# Mutating a nanobody against a Mycolicibacterium DUF4226 protein

One glutamate is the only acidic residue in this binding site, a helical surface otherwise rich in aliphatic and neutral polar side chains. It belongs to a DUF4226 domain-containing protein from Mycolicibacterium, and the binder facing it is a nanobody. All structures and binding effects described here are computed, and none has been measured.

Target sequence: MAGEKGSEESAAGISEREEQLVDRNARAIEIDRDLDAIVKGAHDSMLDYRERLDRISAEIEQHVSTMQSQLSDTPMGTAELHRFLLAKQQQIATILAEAQADASRRREQLARLNYPNRLDR

Starting nanobody: QVQLVESGGGLVQAGGSLRLSCAASGSTSSIIYSGWYRQAPGKQRELVAAISKSGRTVYADSVKGRFTLSRDNAKNTVYLQMNSLKPEDTAVYYCNVLALALYWGQGTQVTVSS

Computed backbone of the complex, before any changes:
Amino acid sequence: MAGEKGSEESAAGISEREEQLVDRNARAIEIDRDLDAIVKGAHDSMLDYRERLDRISAEIEQHVSTMQSQLSDTPMGTAELHRFLLAKQQQIATILAEAQADASRRREQLARLNYPNRLDR
Amino acid sequence: QVQLVESGGGLVQAGGSLRLSCAASGSTSSIIYSGWYRQAPGKQRELVAAISKSGRTVYADSVKGRFTLSRDNAKNTVYLQMNSLKPEDTAVYYCNVLALALYWGQGTQVTVSS
């Protein structure tokens, strides 16, 4: 009774530790995969924001290039340029707000990836 | 945020020259457009010259050939060289910059006497 009970507890203790190690390893692998997905998503989003900002810069470049024929002595050309620049400022502000919100969401996702410390107990 | 400091205005005789400066400080790497505008008394503000991020320039017809816009990236400064000045060039000259917002200088007076 005591010897069998001690042997069973010792074998159960070893088997339980092995299961905890396998489970902890599986959780770590899953967390690593989730981390990789978050990092890839952040990278893809940064590329998208950069491309959108580059397009706005290119639009300003093209507008400046065409204004030479439209900037003869009229106040309307000046007002048109001013309105155009204000619209571009708003587009830039929108992109930056989206990037800030995206960064906040990804910080929350990362915070939820905490590796469990409880298995050591 | 960008701060602009304009300088170089003053009184000059017709046919003379002035060089205006617009020095930018702060987050200057985000600047994608710089320009000079002017406003004469009783008139609307009008574009004089502009320079894009790549260095492409545009000029109002009334100043083309007389005014030259240039940029010194090391000093974050845009210059307007004004040659062959005429009394009709008399105005307050404003620098502006597009970055994360549209920024304006406080203006510098240019007065051309006949």

Residues are numbered sequentially along each chain, without an antibody numbering scheme. The nanobody's CDR2 loop hydrogen bonds to the glutamate, target E61. CDR1 rests on target I60 and L85, CDR3 reaches L85, Q89 and L96, and the framework meets T78 and L81.

Every mutation is in the nanobody. Each design is built from and compared with the reference, meaning the best design so far.

## V58M + L102M

V58 in CDR2 lies against target V64, M67 and Q68, while L102 in CDR3 touches target L85. Under V58M + L102M, interaction with the target is predicted to be favoured, and this design becomes the reference.

The pose shifts. M58 meets target M67 and G77, M102 spans L85, L86 and Q89, and framework Y37 gains a hydrogen bond to target H82. Flexible methionines may fit this surface better, though neither can be credited alone.

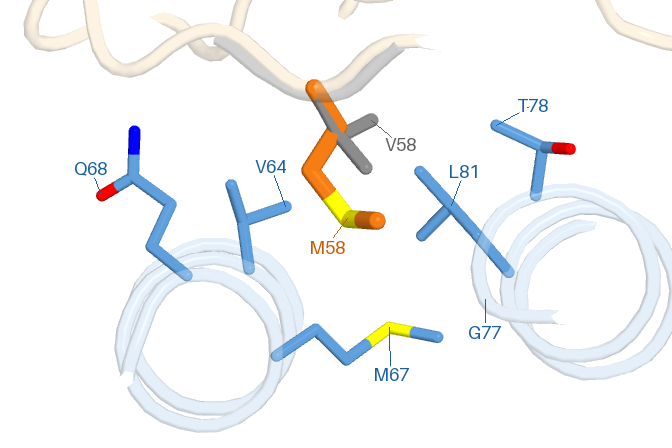
V58M near target V64, M67, Q68 and G77, with the old binder laid onto the new pose, the old side chain gray, the new one orange and target residues blue. Here and below, any dashes link polar atoms that lie close in one sampled model; some don't hold up in repeat predictions, and the text doesn't count them.

## T57A + L98R

The backbone of T57 in CDR2 hydrogen bonds to target Q68, and L98 in CDR3 sits against target Q89 and I92. Compared with the reference, T57A + L98R is predicted to bind far more weakly.

No reliable pose emerges. Placing a charge in a largely nonpolar spot is a plausible cause, but T57A may contribute.

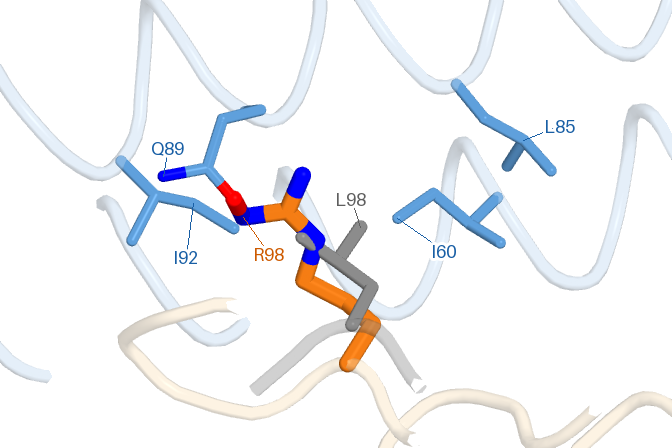
L98R with target I60, L85, Q89 and I92.

## L98S

Here L98, the neighbour of target Q89 and I92, changes alone. The model says L98S greatly weakens the interface.

Again the complex cannot be placed with confidence. Serine is small and polar, so it probably cannot replace leucine's hydrophobic contact.

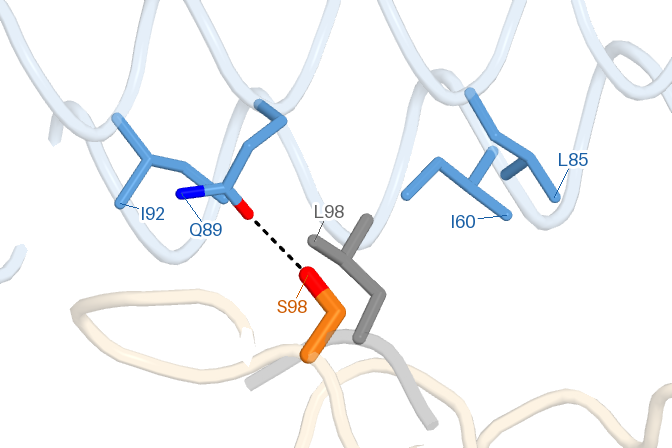
L98S beside target I60, L85, Q89 and I92.

## S52T + S54L

Both CDR2 serines hydrogen bond to target E61, S54 through its backbone as well as its side chain, and S52 also touches target V64. There is reason to expect that S52T + S54L makes binding stronger, so it becomes the reference.

T52 keeps its hydrogen bond and V64 contact, L54 keeps the backbone bond, and both now press against E61. Added packing around the glutamate may outweigh the lost serine bond and a lost bond from binder R56 to target Q68.

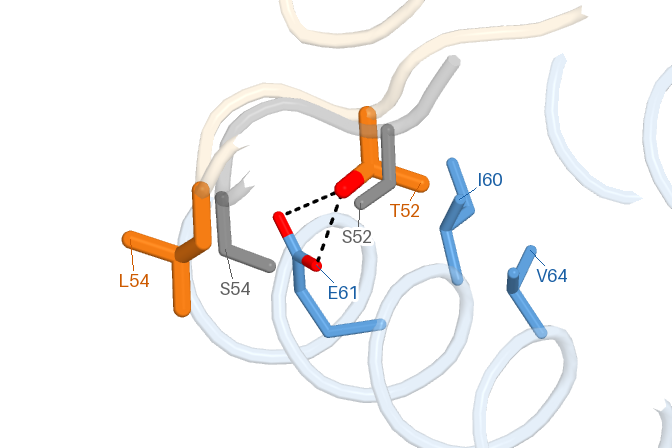
S52T and S54L with target I60, E61 and V64.

## L98T

L98 still rests on target Q89 and I92. The predicted outcome of L98T is a large loss of binding.

Threonine only grazes those residues. Binder I32 also loses target I60, and M102 loses L85 and L86, suggesting that leucine's reach helps seat its neighbours.

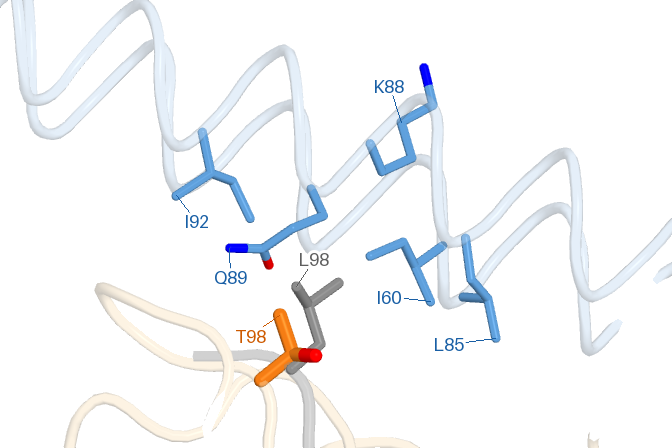
L98T among target I60, L85, K88, Q89 and I92.

## Y33F + L54S

Y33 in CDR1 touches target L85, and L54 lies against target E61 while bonding to it through the backbone. Should Y33F + L54S be made, predicted recognition of the target continues about unaltered, and the reference stays.

F33 keeps the L85 contact, S54 regains its side-chain bond to E61, and R56 bonds to target Q68 again. Unless the effects cancel, neither the tyrosine hydroxyl nor the leucine is essential.

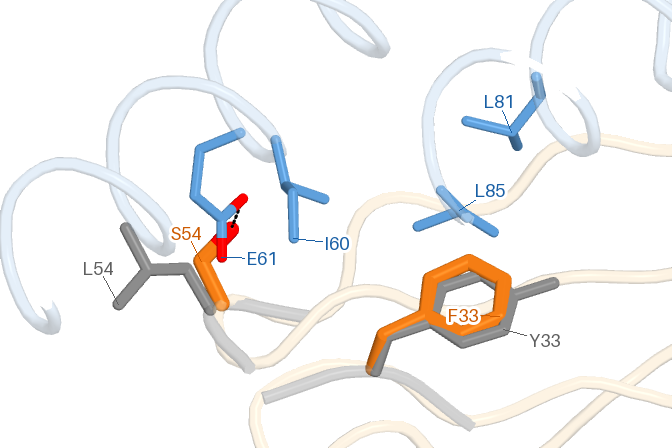
Y33F and L54S with target I60, E61, L81 and L85.

## I32L + Y33W

In CDR1, I32 contacts target S57 and I60, and Y33 contacts L85. Under I32L + Y33W, the modelled interaction is essentially unaffected, so neither is kept.

L32 holds I60 but loses S57, while W33 adds target L81. This hydrophobic patch seems to accept a larger ring without clearly rewarding it.

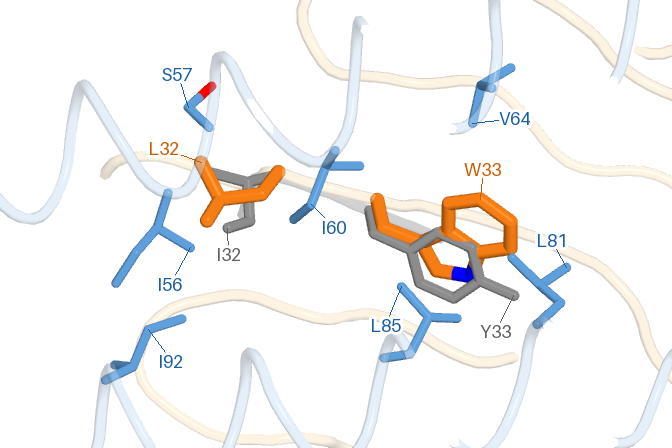
I32L and Y33W near target S57, I60, L81 and L85.

## R56N

R56 in CDR2 forms a salt bridge with target E61 and leans on S65. R56N and the reference are predicted to bind about equally, so arginine stays.

N56 hydrogen bonds to E61 instead. A neutral donor apparently suffices, perhaps because water and ions screen the salt bridge.

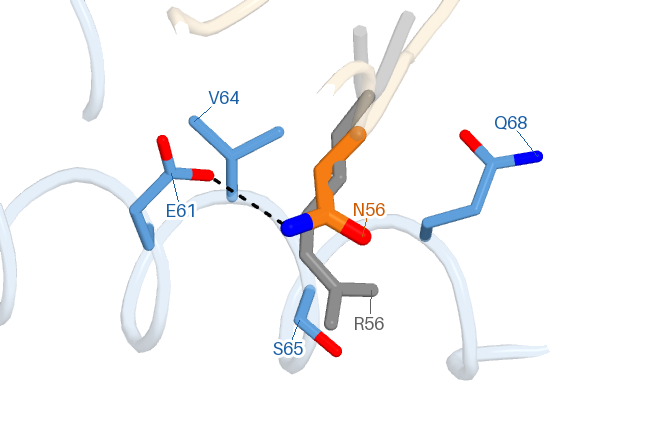
R56N with target E61, V64, S65 and Q68.

## Y33H + M102T

Y33 touches target L85, and M102 covers L85, L86 and Q89. The model says Y33H + M102T leaves the interface about as strong, and the reference stands.

H33 keeps L85. T102 gives up both leucines but hydrogen bonds to Q89, and binder L47 and R56 gain contacts with target H82 and V64, respectively. These exchanges may roughly balance.

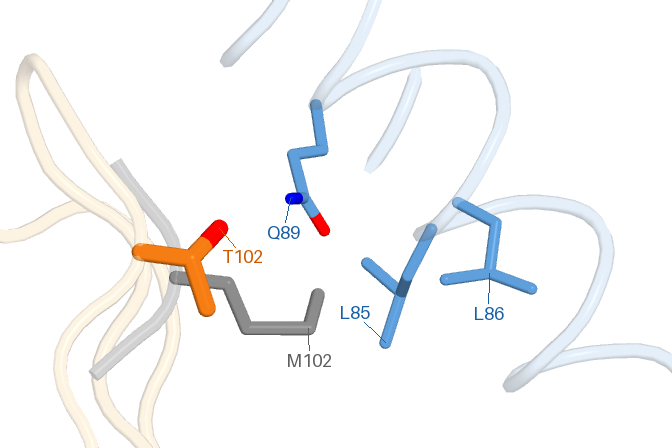
M102T beside target L85, L86 and Q89.

## A99E

A99 in CDR3 only brushes target I92. There is reason to expect that A99E makes binding neither stronger nor weaker, and it is not adopted.

E99 is just as peripheral. Its charge probably remains in water, where it costs and contributes little.

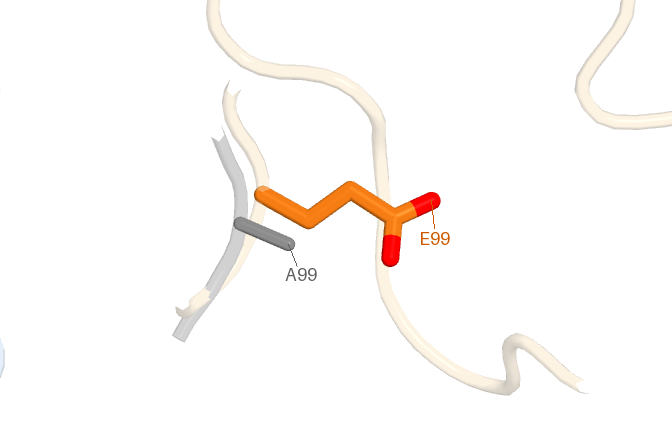
A99E, with no target residue close enough to be drawn.

## A50F + L54N

A50 in CDR2 scarcely reaches target L81, while L54 bonds through its backbone to E61 and lies against it. The predicted outcome of A50F + L54N is a loss of binding.

N54 preserves both interactions, and F50 reaches target V64, L81 and L85. However, binder I32 loses target I60 and M102 loses L85. The ring may wedge the surfaces apart, although its effect is not isolated.

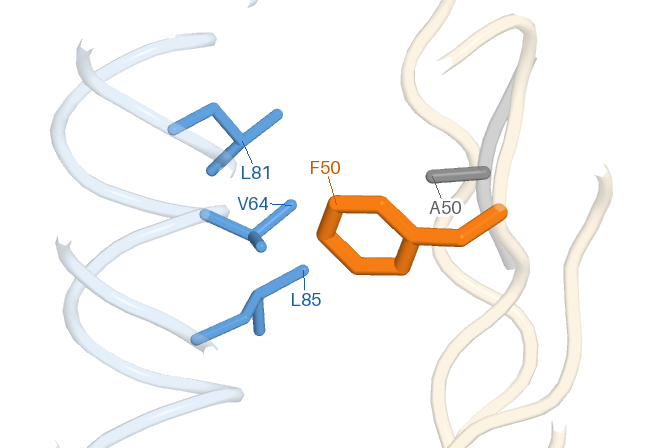
A50F with target V64, L81 and L85.

## T52I

T52 hydrogen bonds to target E61 and fits against E61 and V64. Should T52I be made, recognition is predicted to deteriorate sharply.

The model finds no trustworthy pose. Isoleucine branches like threonine but is larger and lacks the hydroxyl, so it may crowd the glutamate while depriving it of a partner.

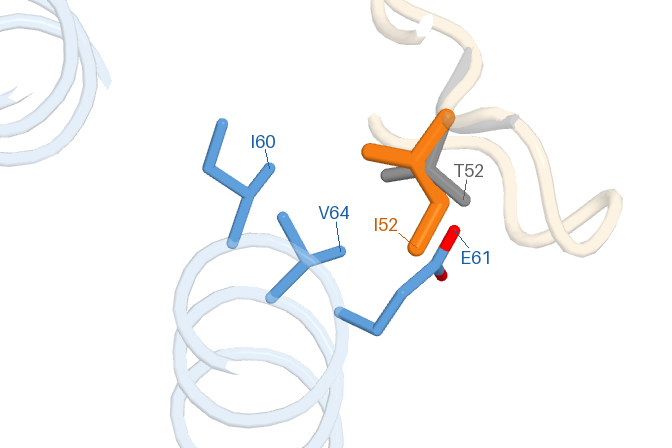
T52I laid onto the earlier design's pose, with target I60, E61 and V64.

## A50Y + L100R

A50 sits at the edge of target L81, and L100 in CDR3 touches target L96. Under A50Y + L100R, the modelled interaction is disfavoured.

R100 still touches L96. Y50 reaches the same residues as F50, with the same losses at binder I32 and M102, and L47 also loses target L81. The repetition points toward excess bulk at position 50, though arginine may share the blame.

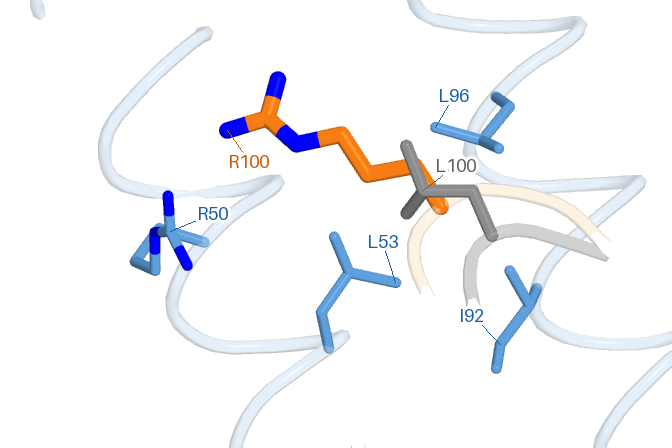
L100R near target R50, L53, I92 and L96.

## L54P + R56V

L54 offers target E61 a backbone hydrogen bond, and R56 offers it a salt bridge. Against the reference, L54P + R56V is predicted to bind much more weakly.

Both new residues touch E61 without bonding to it, and binder T52 and K53 lose their bonds to it too. Proline has no backbone NH and valine no side-chain donor, so together they probably dismantle the network around the carboxylate.

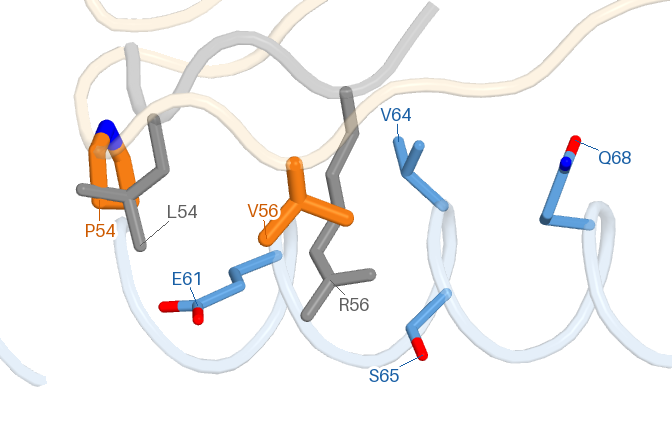
L54P and R56V with target E61, V64, S65 and Q68.

## T52K

T52 supplies a hydroxyl to target E61 and nestles beside V64. The model says T52K severely weakens the interface.

No dependable pose results. Lysine complements glutamate in charge, but it is probably too long for a position suited to serine or threonine.

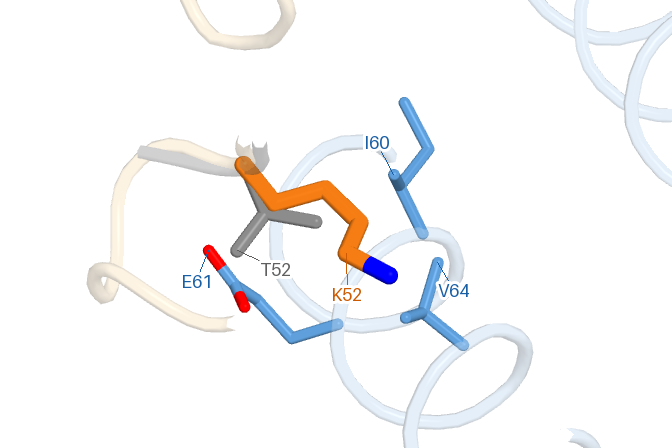
T52K laid onto the earlier design's pose, beside target I60, E61 and V64.

## Y33H + T52A

Y33 rests on target L85, and T52 bonds to E61 while touching V64. There is reason to expect that Y33H + T52A makes binding weaker.

H33 contacts target I60 and L85. A52 still touches E61 and V64 but cannot supply the hydrogen bond, and the R56 salt bridge disappears. Since Y33H was tolerated alongside M102T, the missing hydroxyl is the likelier cause.

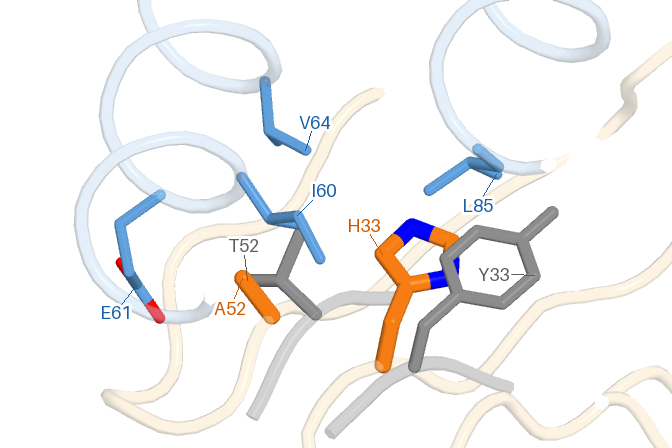
Y33H and T52A with target I60, E61, V64 and L85.

## L98Y

L98 contacts target Q89 and I92. The predicted outcome of L98Y is a large loss of binding.

Y98 touches target I60, L85, K88, Q89 and I92 and hydrogen bonds to the Q89 backbone, so the contacts do not explain the loss. With smaller and larger replacements all faring badly, leucine's particular shape may be what matters.

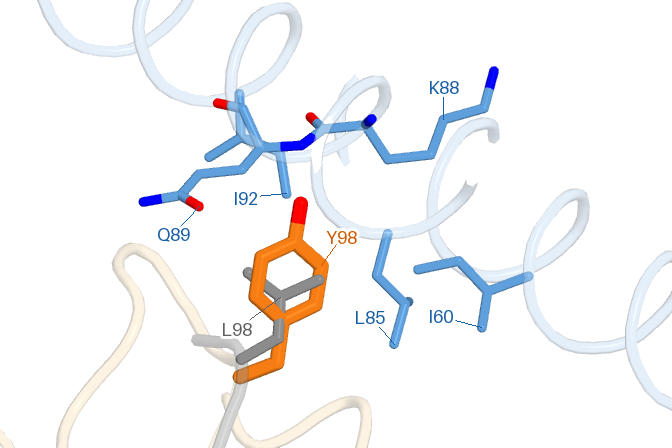
L98Y among target I60, L85, K88, Q89 and I92.

## M102N

M102 stretches across target L85, L86 and Q89. Should M102N be made, recognition is expected to deteriorate.

Like T102, N102 trades the leucines for a hydrogen bond to Q89. Here, however, the pose shifts, and binder I32 and L100 lose target I60 and L96, respectively. That wider disturbance may explain why the trade is less successful.

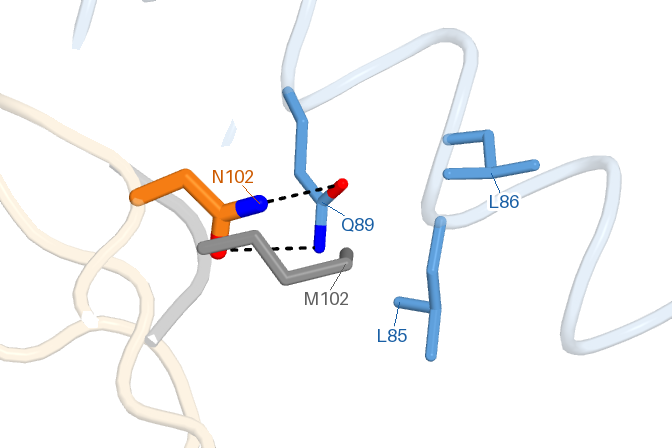
M102N with target L85, L86 and Q89.

## Y33I

Y33 touches target L85. Under Y33I, interaction with the target is predicted to be favoured, and this design becomes the reference.

I33 contacts both I60 and L85. H33 also reached both in a design predicted to be weaker, so the advantage may lie in how a compact aliphatic side chain fits between two aliphatic partners.

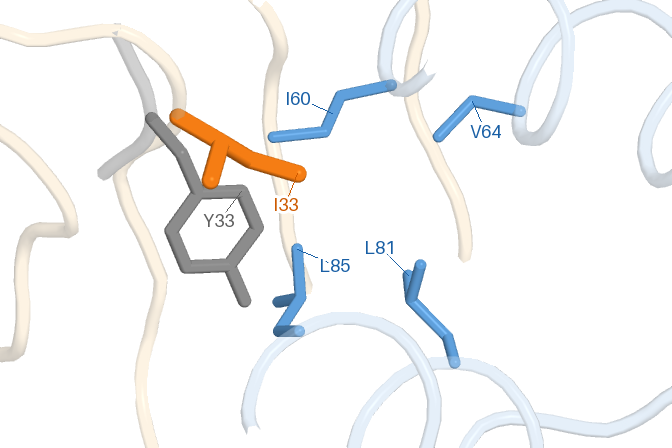
Y33I beside target I60, V64, L81 and L85.

## What the predictions favor

The best design carries Y33I, S52T, S54L, V58M and L102M. Its modelled interface is confident, and it is predicted to bind far better than the starting nanobody.

Final nanobody: QVQLVESGGGLVQAGGSLRLSCAASGSTSSIIISGWYRQAPGKQRELVAAITKLGRTMYADSVKGRFTLSRDNAKNTVYLQMNSLKPEDTAVYYCNVLALAMYWGQGTQVTVSS

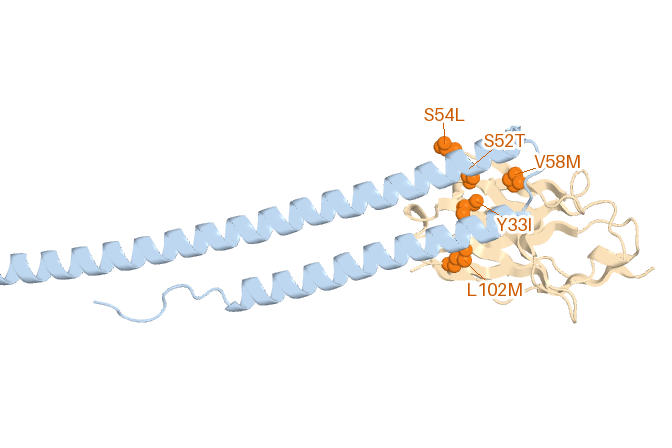
The whole final complex, with the target pale blue, the binder pale orange and side chains that differ from the start as orange spheres.

Around target E61, the predictions favor hydrogen bond donors in CDR2: a small hydroxyl side chain at binder position 52 and backbone donors at 53 and 54. Position 54 accepts leucine or serine, and position 56 needs no positive charge.

Elsewhere they favor well-fitted nonpolar side chains. Binder L98, against target Q89 and I92, has no tolerated substitute among those tried. Isoleucine suits position 33 between target I60 and L85, with I32 and L100 covering I60 and L96. Methionines, introduced together, serve at 58 beside target M67 and at 102 over L85 and L86. Framework Y37 and L47 hold target H82, T78 and L81.

The predictions argue against replacing L98, putting a long or nonpolar residue at 52, or removing the donors at 54 and 56 together. They also disfavor asparagine at 102 and, less certainly, an aromatic ring at 50, where new contacts come with the loss of existing ones.